# Side-chain changes in a minibinder against a helix-turn-helix transcriptional regulator

The target was a helix-turn-helix transcriptional regulator, or possibly one domain of it.

Target sequence: MKTATMRSACPISCTLDVLGDKWSLLIMRDLLLFGTNSFGEFLLSDEKIARNILADRLEVLVKEAFIVKEVSPDNKSKFLYYPTKKGVDLVPMLLQLAAWSQKHNPSCKPKKEVAAYTDSKGKAMRDLKKRIRQ

Starting sequence of the 67-residue minibinder: SQEQEDRQDRRYIRNQRRKLREARARLAAAEASGEASEEDLEMMRDFIEFMEVALEYVEESLAARNQ

Backbone model:
């Protein structure tokens, strides 16, 4: 599936071939926006991903170079996950998915971690930090 | 309830501070090794900034509720 024949050259279709399941973007959301970086933490998601599905999806995301898997420096029996540049490049897409859903579904409410990037206060904080670093 | 929200936020803040320390250490190790590209180092810095933004937002939210 994820390494199967490309259905078309359309970039949206290409994205769905890799990230079009129910879980991959939620795992990337948890890593990139919520700070989740261990298997046990990913299992605690509100969407209640099954252990076997999580294991499979993390393996695919490593193979597709969205994340890297590293041995924890504090516990050699534990793995931590970190994003690659390809993975971090998903942040704007995740924020647009959230914005679209919030606009079109009144039942959707962002967690504070998402609001930090979409709320005008959170955006102003990021803009200020970048100006100070100049 | 506010008490439950405050407890959740304090737990989040504690965990995020730890993860920021880990990420900063990982960046420092990558800088010291000389093996990471400048593009990779900048990505690590950007990711740390994302974590800092979210942490600060939650910290401010908690502080505002307890005034």
């Amino acid at each position: 599936m994820k390494t199967a024949t490309m259905r078309s050259a359309c970039p949206i279709s290409c994205t769905l071939d890799v990230l079009g399941d129910k879980w991959s973007l939620l795992i990337m959301r948890d890593l990139l926006l919520f700070g989740t970086n261990s298997f046990g933490e990913f299992l605690l998601s509100d969407e209640k991903i099954a252990r076997n599905i999580l294991a499979d999806r993390l393996e695919v995301l490593v193979k597709e170079a969205f994340i890297v898997k590293e041995v924890s420096p504090d516990n050699k029996s534990k793995f931590l996950y970190y994003p690659t540049k390809k993975g971090v490049d998903l942040v704007p897409m995740l924020l647009q998915l959230a914005a679209w859903s919030q606009k079109h579904n009144p039942s959707c409410k962002p967690k504070k971690e998402v609001a930090a990037y979409t709320d005008s206060k959170g955006k102003a904080m990021r803009d200020l930090k970048k100006r100070i670093r100049q | 309830s506010q008490e439950q929200e405050d407890r959740q936020d304090r737990r989040y803040i504690r965990n995020q501070r730890r993860k920021l320390r880990e990420a900063r250490a990982r960046l420092a190790a990558a800088e010291a090794s000389g093996e990471a590209s400048e593009e990779d180092l900048e990505m690590m810095r950007d990711f740390i900034e994302f974590m800092e933004v979210a942490l600060e937002y939650v910290e401010e939210s908690l502080a505002a509720r307890n005034q």

The site on the target combined a hydrophobic surface, including Leu32, Pro83, Val88, Val91 and Tyr117, with a loop at Gly35 and charged residues such as Glu41, Glu70 and Lys112. The binder's first helix supplied mainly salt bridges, and its second most of the nonpolar packing. All structures and outcomes described here were computed from a structural model and remain plausible but unverified. Each candidate was made from, and compared with, the best design so far, termed the current lead.

## K19R

Taken alone, the K19R candidate was predicted to bind about as tightly as the starting design, which remained the current lead. On the binder's first helix, Lys19 had formed a salt bridge with target Glu41 and a hydrogen bond to the Gly35 backbone. Arginine gave these up and lay along target Gly35, Thr36 and Asn37. New contacts elsewhere, including a hydrogen bond from binder Glu22 to target Asn37, may have compensated.

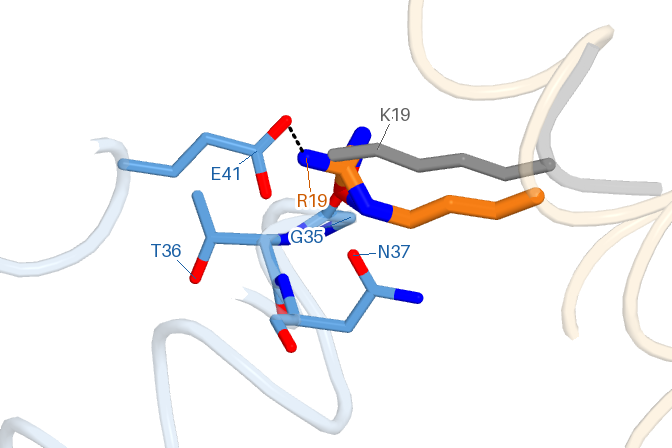
K19R beside target Gly35, Thr36, Asn37 and Glu41, with the old side chain in gray, the new one in orange and target residues in blue. In every panel, a dashed line is a polar contact in that particular model; the text goes by what most predictions agree on, which may be fewer bonds.

## K19I

Owing to K19I, the modelled interaction was undermined, and lysine was kept. The candidate could not be placed reliably on the target, so its contacts were unknown. Since arginine had been tolerated, this polar patch probably suited a long, positively charged side chain better than a branched hydrocarbon.

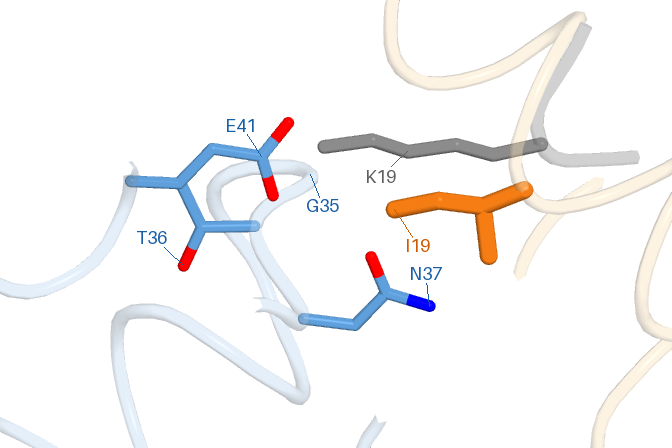
K19I, with target Gly35, Thr36, Asn37 and Glu41.

## A54P

Checked in silico, A54P looked like an upgrade, and it became the current lead. On the binder's second helix, Ala54 had rested against target Tyr117, whereas proline met Glu113. Binder Phe47 gained contact with target Leu31, and binder Phe50 exchanged packing against target Tyr117 for Val88. Proline usually strains a helix, but here a local distortion may have seated the nearby hydrophobic residues more favorably.

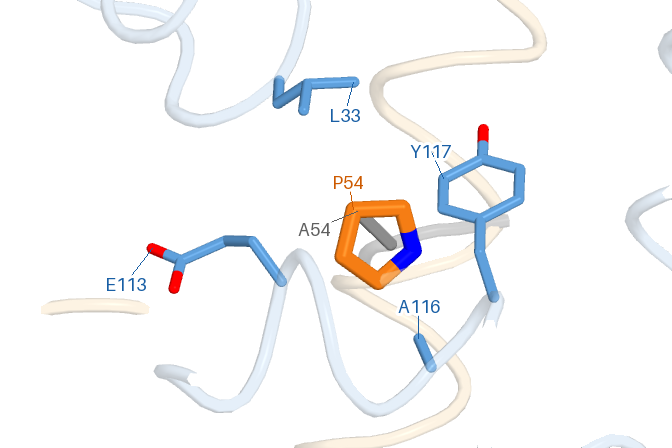
A54P, with target Leu33, Glu113, Ala116 and Tyr117.

## V58Q

As long as V58Q was included, the binder was expected to underperform the current lead, and the change was dropped. Valine and glutamine at this second-helix position both touched target Lys112, so the contacts did not explain the difference. A compact nonpolar group may simply have matched the lysine's hydrocarbon stem better than an amide did.

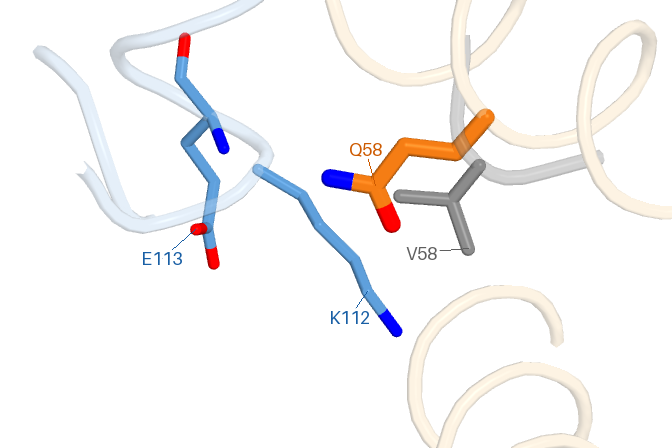
V58Q, with target Lys112 and Glu113.

## M43Y

Predicted affinity following M43Y decreased relative to the current lead, so methionine stayed. On the binder's second helix, Met43 had stretched across target Pro83, Thr84, Lys85 and Val88. Tyrosine retained only Thr84 and Lys85, suggesting that a rigid ring could not follow this surface as a flexible chain did.

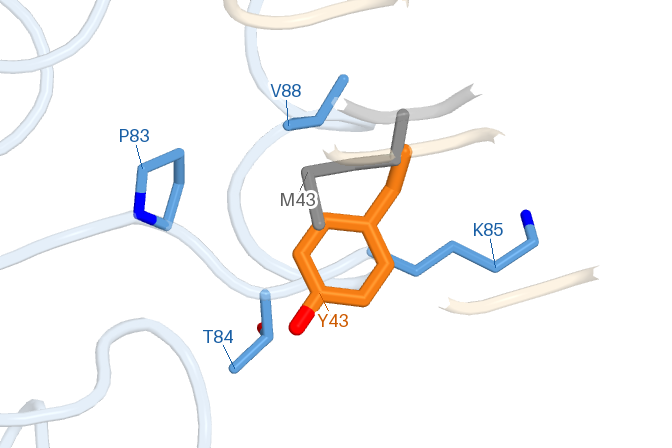
M43Y, with target Pro83, Thr84, Lys85 and Val88.

## Y57L

On its own, Y57L gave a candidate modelled to bind about as tightly as the current lead, and it was not adopted. Late in the second helix, binder Tyr57 had covered target Lys112, Ala115 and Ala116 and hydrogen-bonded to Asp119. Leucine reached only Ala116, but binder Arg65 no longer sat near the like-charged target Lys112. Either the tyrosine contacts contributed little, or reduced repulsion offset their loss.

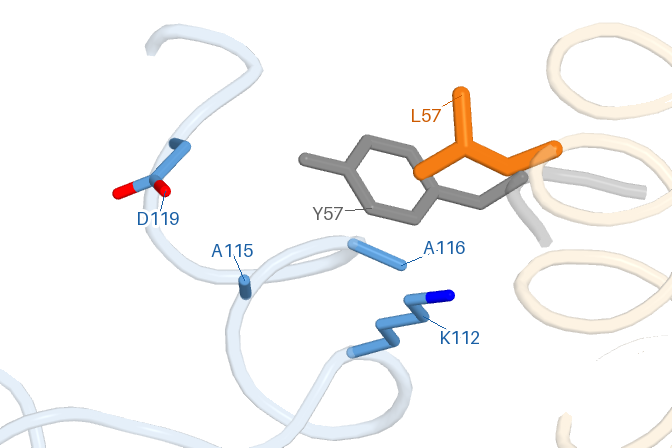
Y57L, with target Lys112, Ala115, Ala116 and Asp119.

## E5R and F50P

Due to E5R and F50P together, the predicted interaction was severely undermined, and neither was retained. No dependable binding arrangement emerged. Binder Glu5 had paired with target Lys112, which arginine would tend to repel. Binder Phe50 had contacted target Val88, Val91, Leu128 and Ile132 while its backbone hydrogen-bonded to Tyr117, and proline would remove much of that bulk and could bend the second helix. Either change might have been responsible.

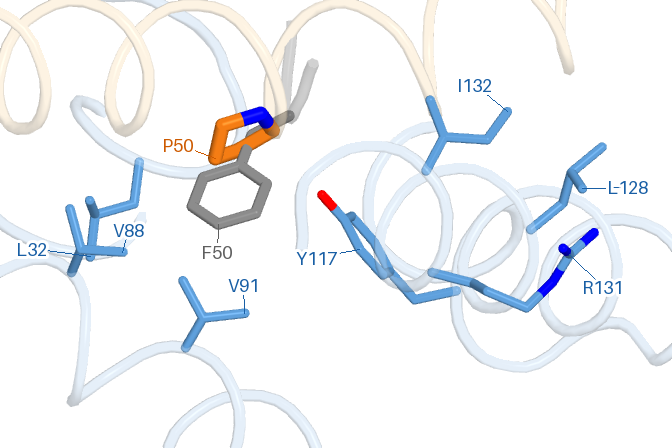
F50P, with target residues including Val88, Val91, Tyr117, Leu128 and Ile132.

## P54V

Examined in silico, P54V looked like a downgrade, and proline was kept. Valine preserved the contact with target Glu113 and added Tyr117. However, binder Lys19 lost a hydrogen bond to target Asn37, and binder Phe47 parted from target Leu31. That Leu31 contact had arrived with proline, supporting the inference that proline helped by positioning other residues.

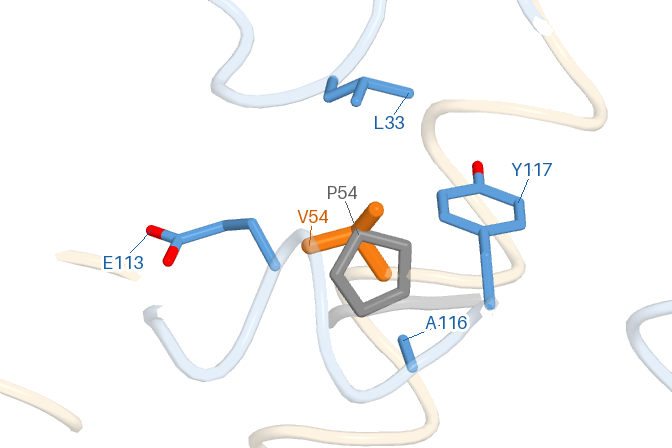
P54V, with target Leu33, Glu113, Ala116 and Tyr117.

## R26M and M43W

With R26M and M43W included, the binder was expected to fall far short of the current lead, and both were discarded. The modelled complex was too uncertain to yield contacts. Methionine could not reproduce the salt bridge from Arg26, on the binder's first helix, to target Glu70, and tryptophan may have been too bulky for the target surface around Pro83 and Val88. Their effects could not be separated.

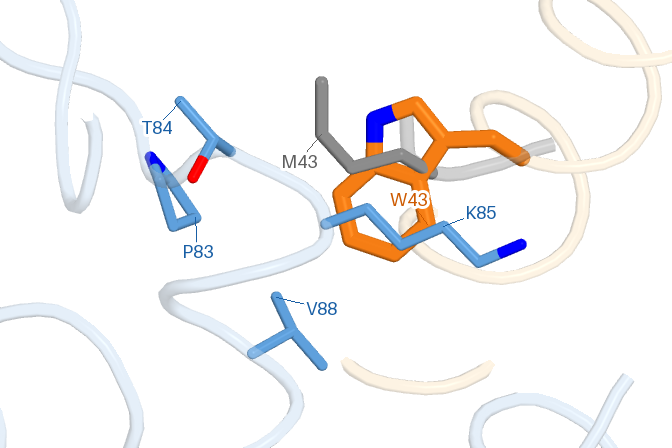
M43W, with target Pro83, Thr84, Lys85 and Val88.

## M43R

Computed affinity following M43R fell below that of the current lead, and the change was rejected. Arginine left methionine's patch for target Val68, and the binder shifted, its Lys19 losing hydrogen bonds to target Gly35 and Asn37. A positive charge was plausibly unwelcome beside target Lys85 and the nonpolar Val88.

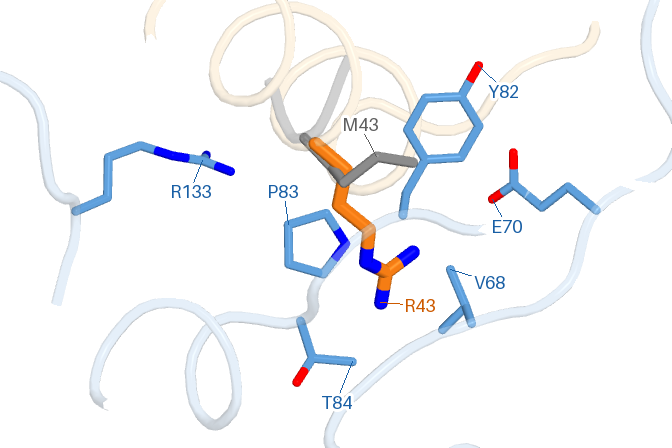
M43R, with the old binder laid onto the new pose and target residues including Val68, Glu70, Tyr82, Pro83 and Thr84.

## F47W

Taken alone, F47W was predicted to tighten binding, and this candidate became the current lead, carrying A54P with it. On the second helix, binder Phe47 had nestled against target Leu31, Tyr82 and Pro83. Tryptophan kept these, added Leu32 and hydrogen-bonded to the Leu31 backbone, while binder Met51 reached target Gly35. The indole offered a broader surface and an NH donor that phenylalanine lacked, which probably accounted for the gain.

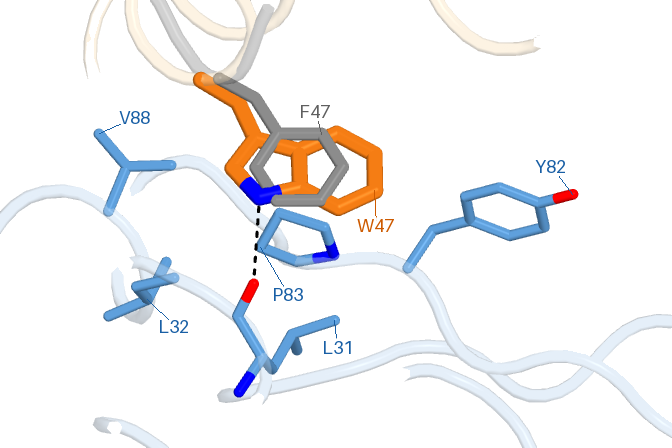
F47W, with target Leu31, Leu32, Tyr82, Pro83 and Val88.

## Y12F and F50I

Owing to Y12F and F50I, the modelled interaction was greatly reinforced, and both entered the current lead. On the first helix, binder Phe12 kept tyrosine's contact with target Glu113 and added Phe34. Binder Ile50 retained target Val91 and the hydrogen bond from its own backbone to Tyr117, while exchanging Val88 for Leu33 and Leu128.

Binder Gln16 also moved its hydrogen bond from the backbone of target Phe34 to that of Leu33, and binder Trp47 gained one to the target Leu32 backbone. A closer fit along this hydrophobic stretch was a likely explanation, although neither change could be credited individually.

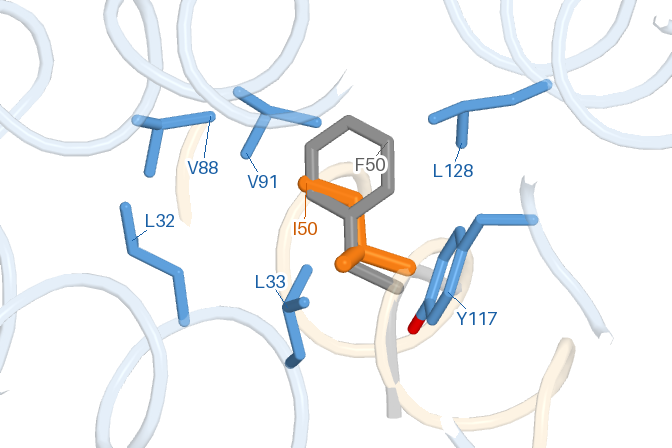
F50I, with target Leu32, Leu33, Val88, Val91, Tyr117 and Leu128.

## W47Y

Checked in silico, W47Y looked like a large downgrade, so tryptophan remained. Tyrosine still hydrogen-bonded to the target Leu31 backbone and touched Leu32 and Pro83, but lost the Leu32 hydrogen bond and the packing against Tyr82. Binder Phe12 also separated from target Phe34, and binder Gln16 lost its bond to target Leu33. The smaller ring seemed to loosen the interface well beyond its own position.

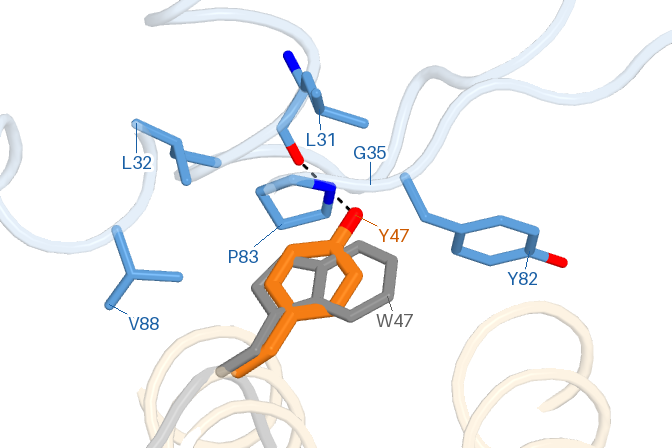
W47Y, with target residues including Leu31, Leu32, Tyr82 and Pro83.

## W47R

As long as it carried W47R, the binder was expected to trail the current lead by a wide margin, and the change was set aside. Arginine preserved the hydrogen bond to the target Leu31 backbone, but of tryptophan's packing partners only Pro83 remained. As with tyrosine, a hydrogen-bond donor appeared insufficient without the broad indole surface.

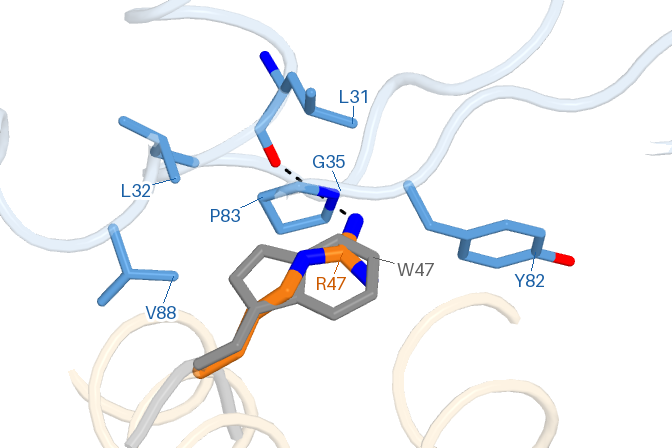
W47R, with target residues including Leu31, Leu32, Tyr82 and Pro83.

## M43L

Predicted affinity following M43L was maintained at about the level of the current lead, which kept methionine. Leucine held target Thr84 and Val88 but not Pro83 or Lys85. Binder Trp47 and Met51 gained contact with target Gly35, while binder Ile50 lost target Val91. Unlike tyrosine or arginine, a medium-sized aliphatic residue seemed an adequate substitute.

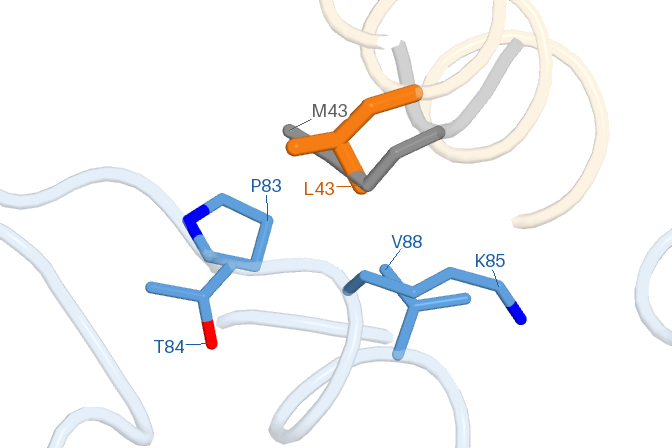
M43L, with target Pro83, Thr84, Lys85 and Val88.

## E39S

By itself, E39S gave a candidate expected to bind about as tightly as the current lead, and it was not carried forward. Early in the second helix, binder Glu39 had only grazed target Lys85, and serine made no lasting contact with the target. The opposite charges had apparently contributed little.

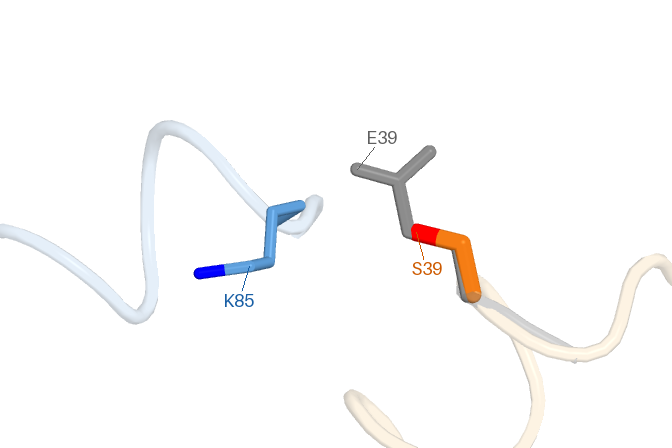
E39S, with target Lys85.

## Y12F, F47W, F50I and A54P in combination

The best design overall combined Y12F, F47W, F50I and A54P. It was predicted to bind far better than the starting design, and its interface was modelled with confidence.

Final sequence: SQEQEDRQDRRFIRNQRRKLREARARLAAAEASGEASEEDLEMMRDWIEIMEVPLEYVEESLAARNQ

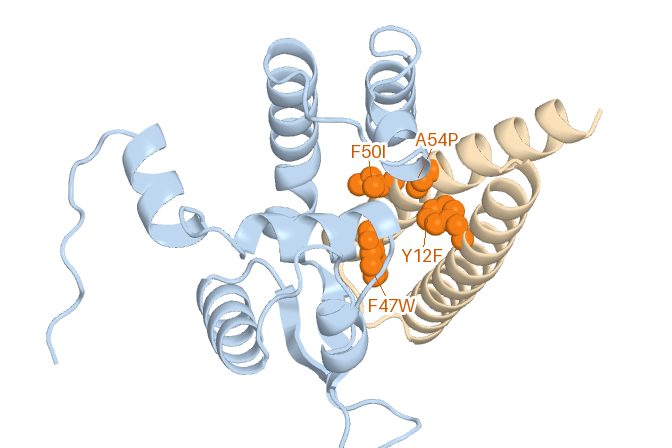
The whole final complex, with the target in pale blue, the binder in pale orange and the side chains that differ from the start as orange spheres.

The predictions favored a hydrophobic face on the binder's second helix, centered on Trp47, which packed among target Leu31, Leu32, Tyr82 and Pro83 and hydrogen-bonded to the target backbone. Around it, they favored methionine or leucine at binder position 43, proline at 54 and valine at 58. Binder Ile50 and Phe12, tested only as a pair, extended the packing to target Leu33 and Phe34.

At the polar margin, the predictions favored lysine or arginine at binder position 19. The salt bridges from binder Glu5 and Arg26 to target Lys112 and Glu70, respectively, were retained, though their value was never isolated. Binder positions 39 and 57 tolerated the smaller residues tried. The predictions disfavored tyrosine or arginine at binder positions 43 and 47, isoleucine at 19, valine at 54 and glutamine at 58, as well as the pairings of E5R with F50P and R26M with M43W.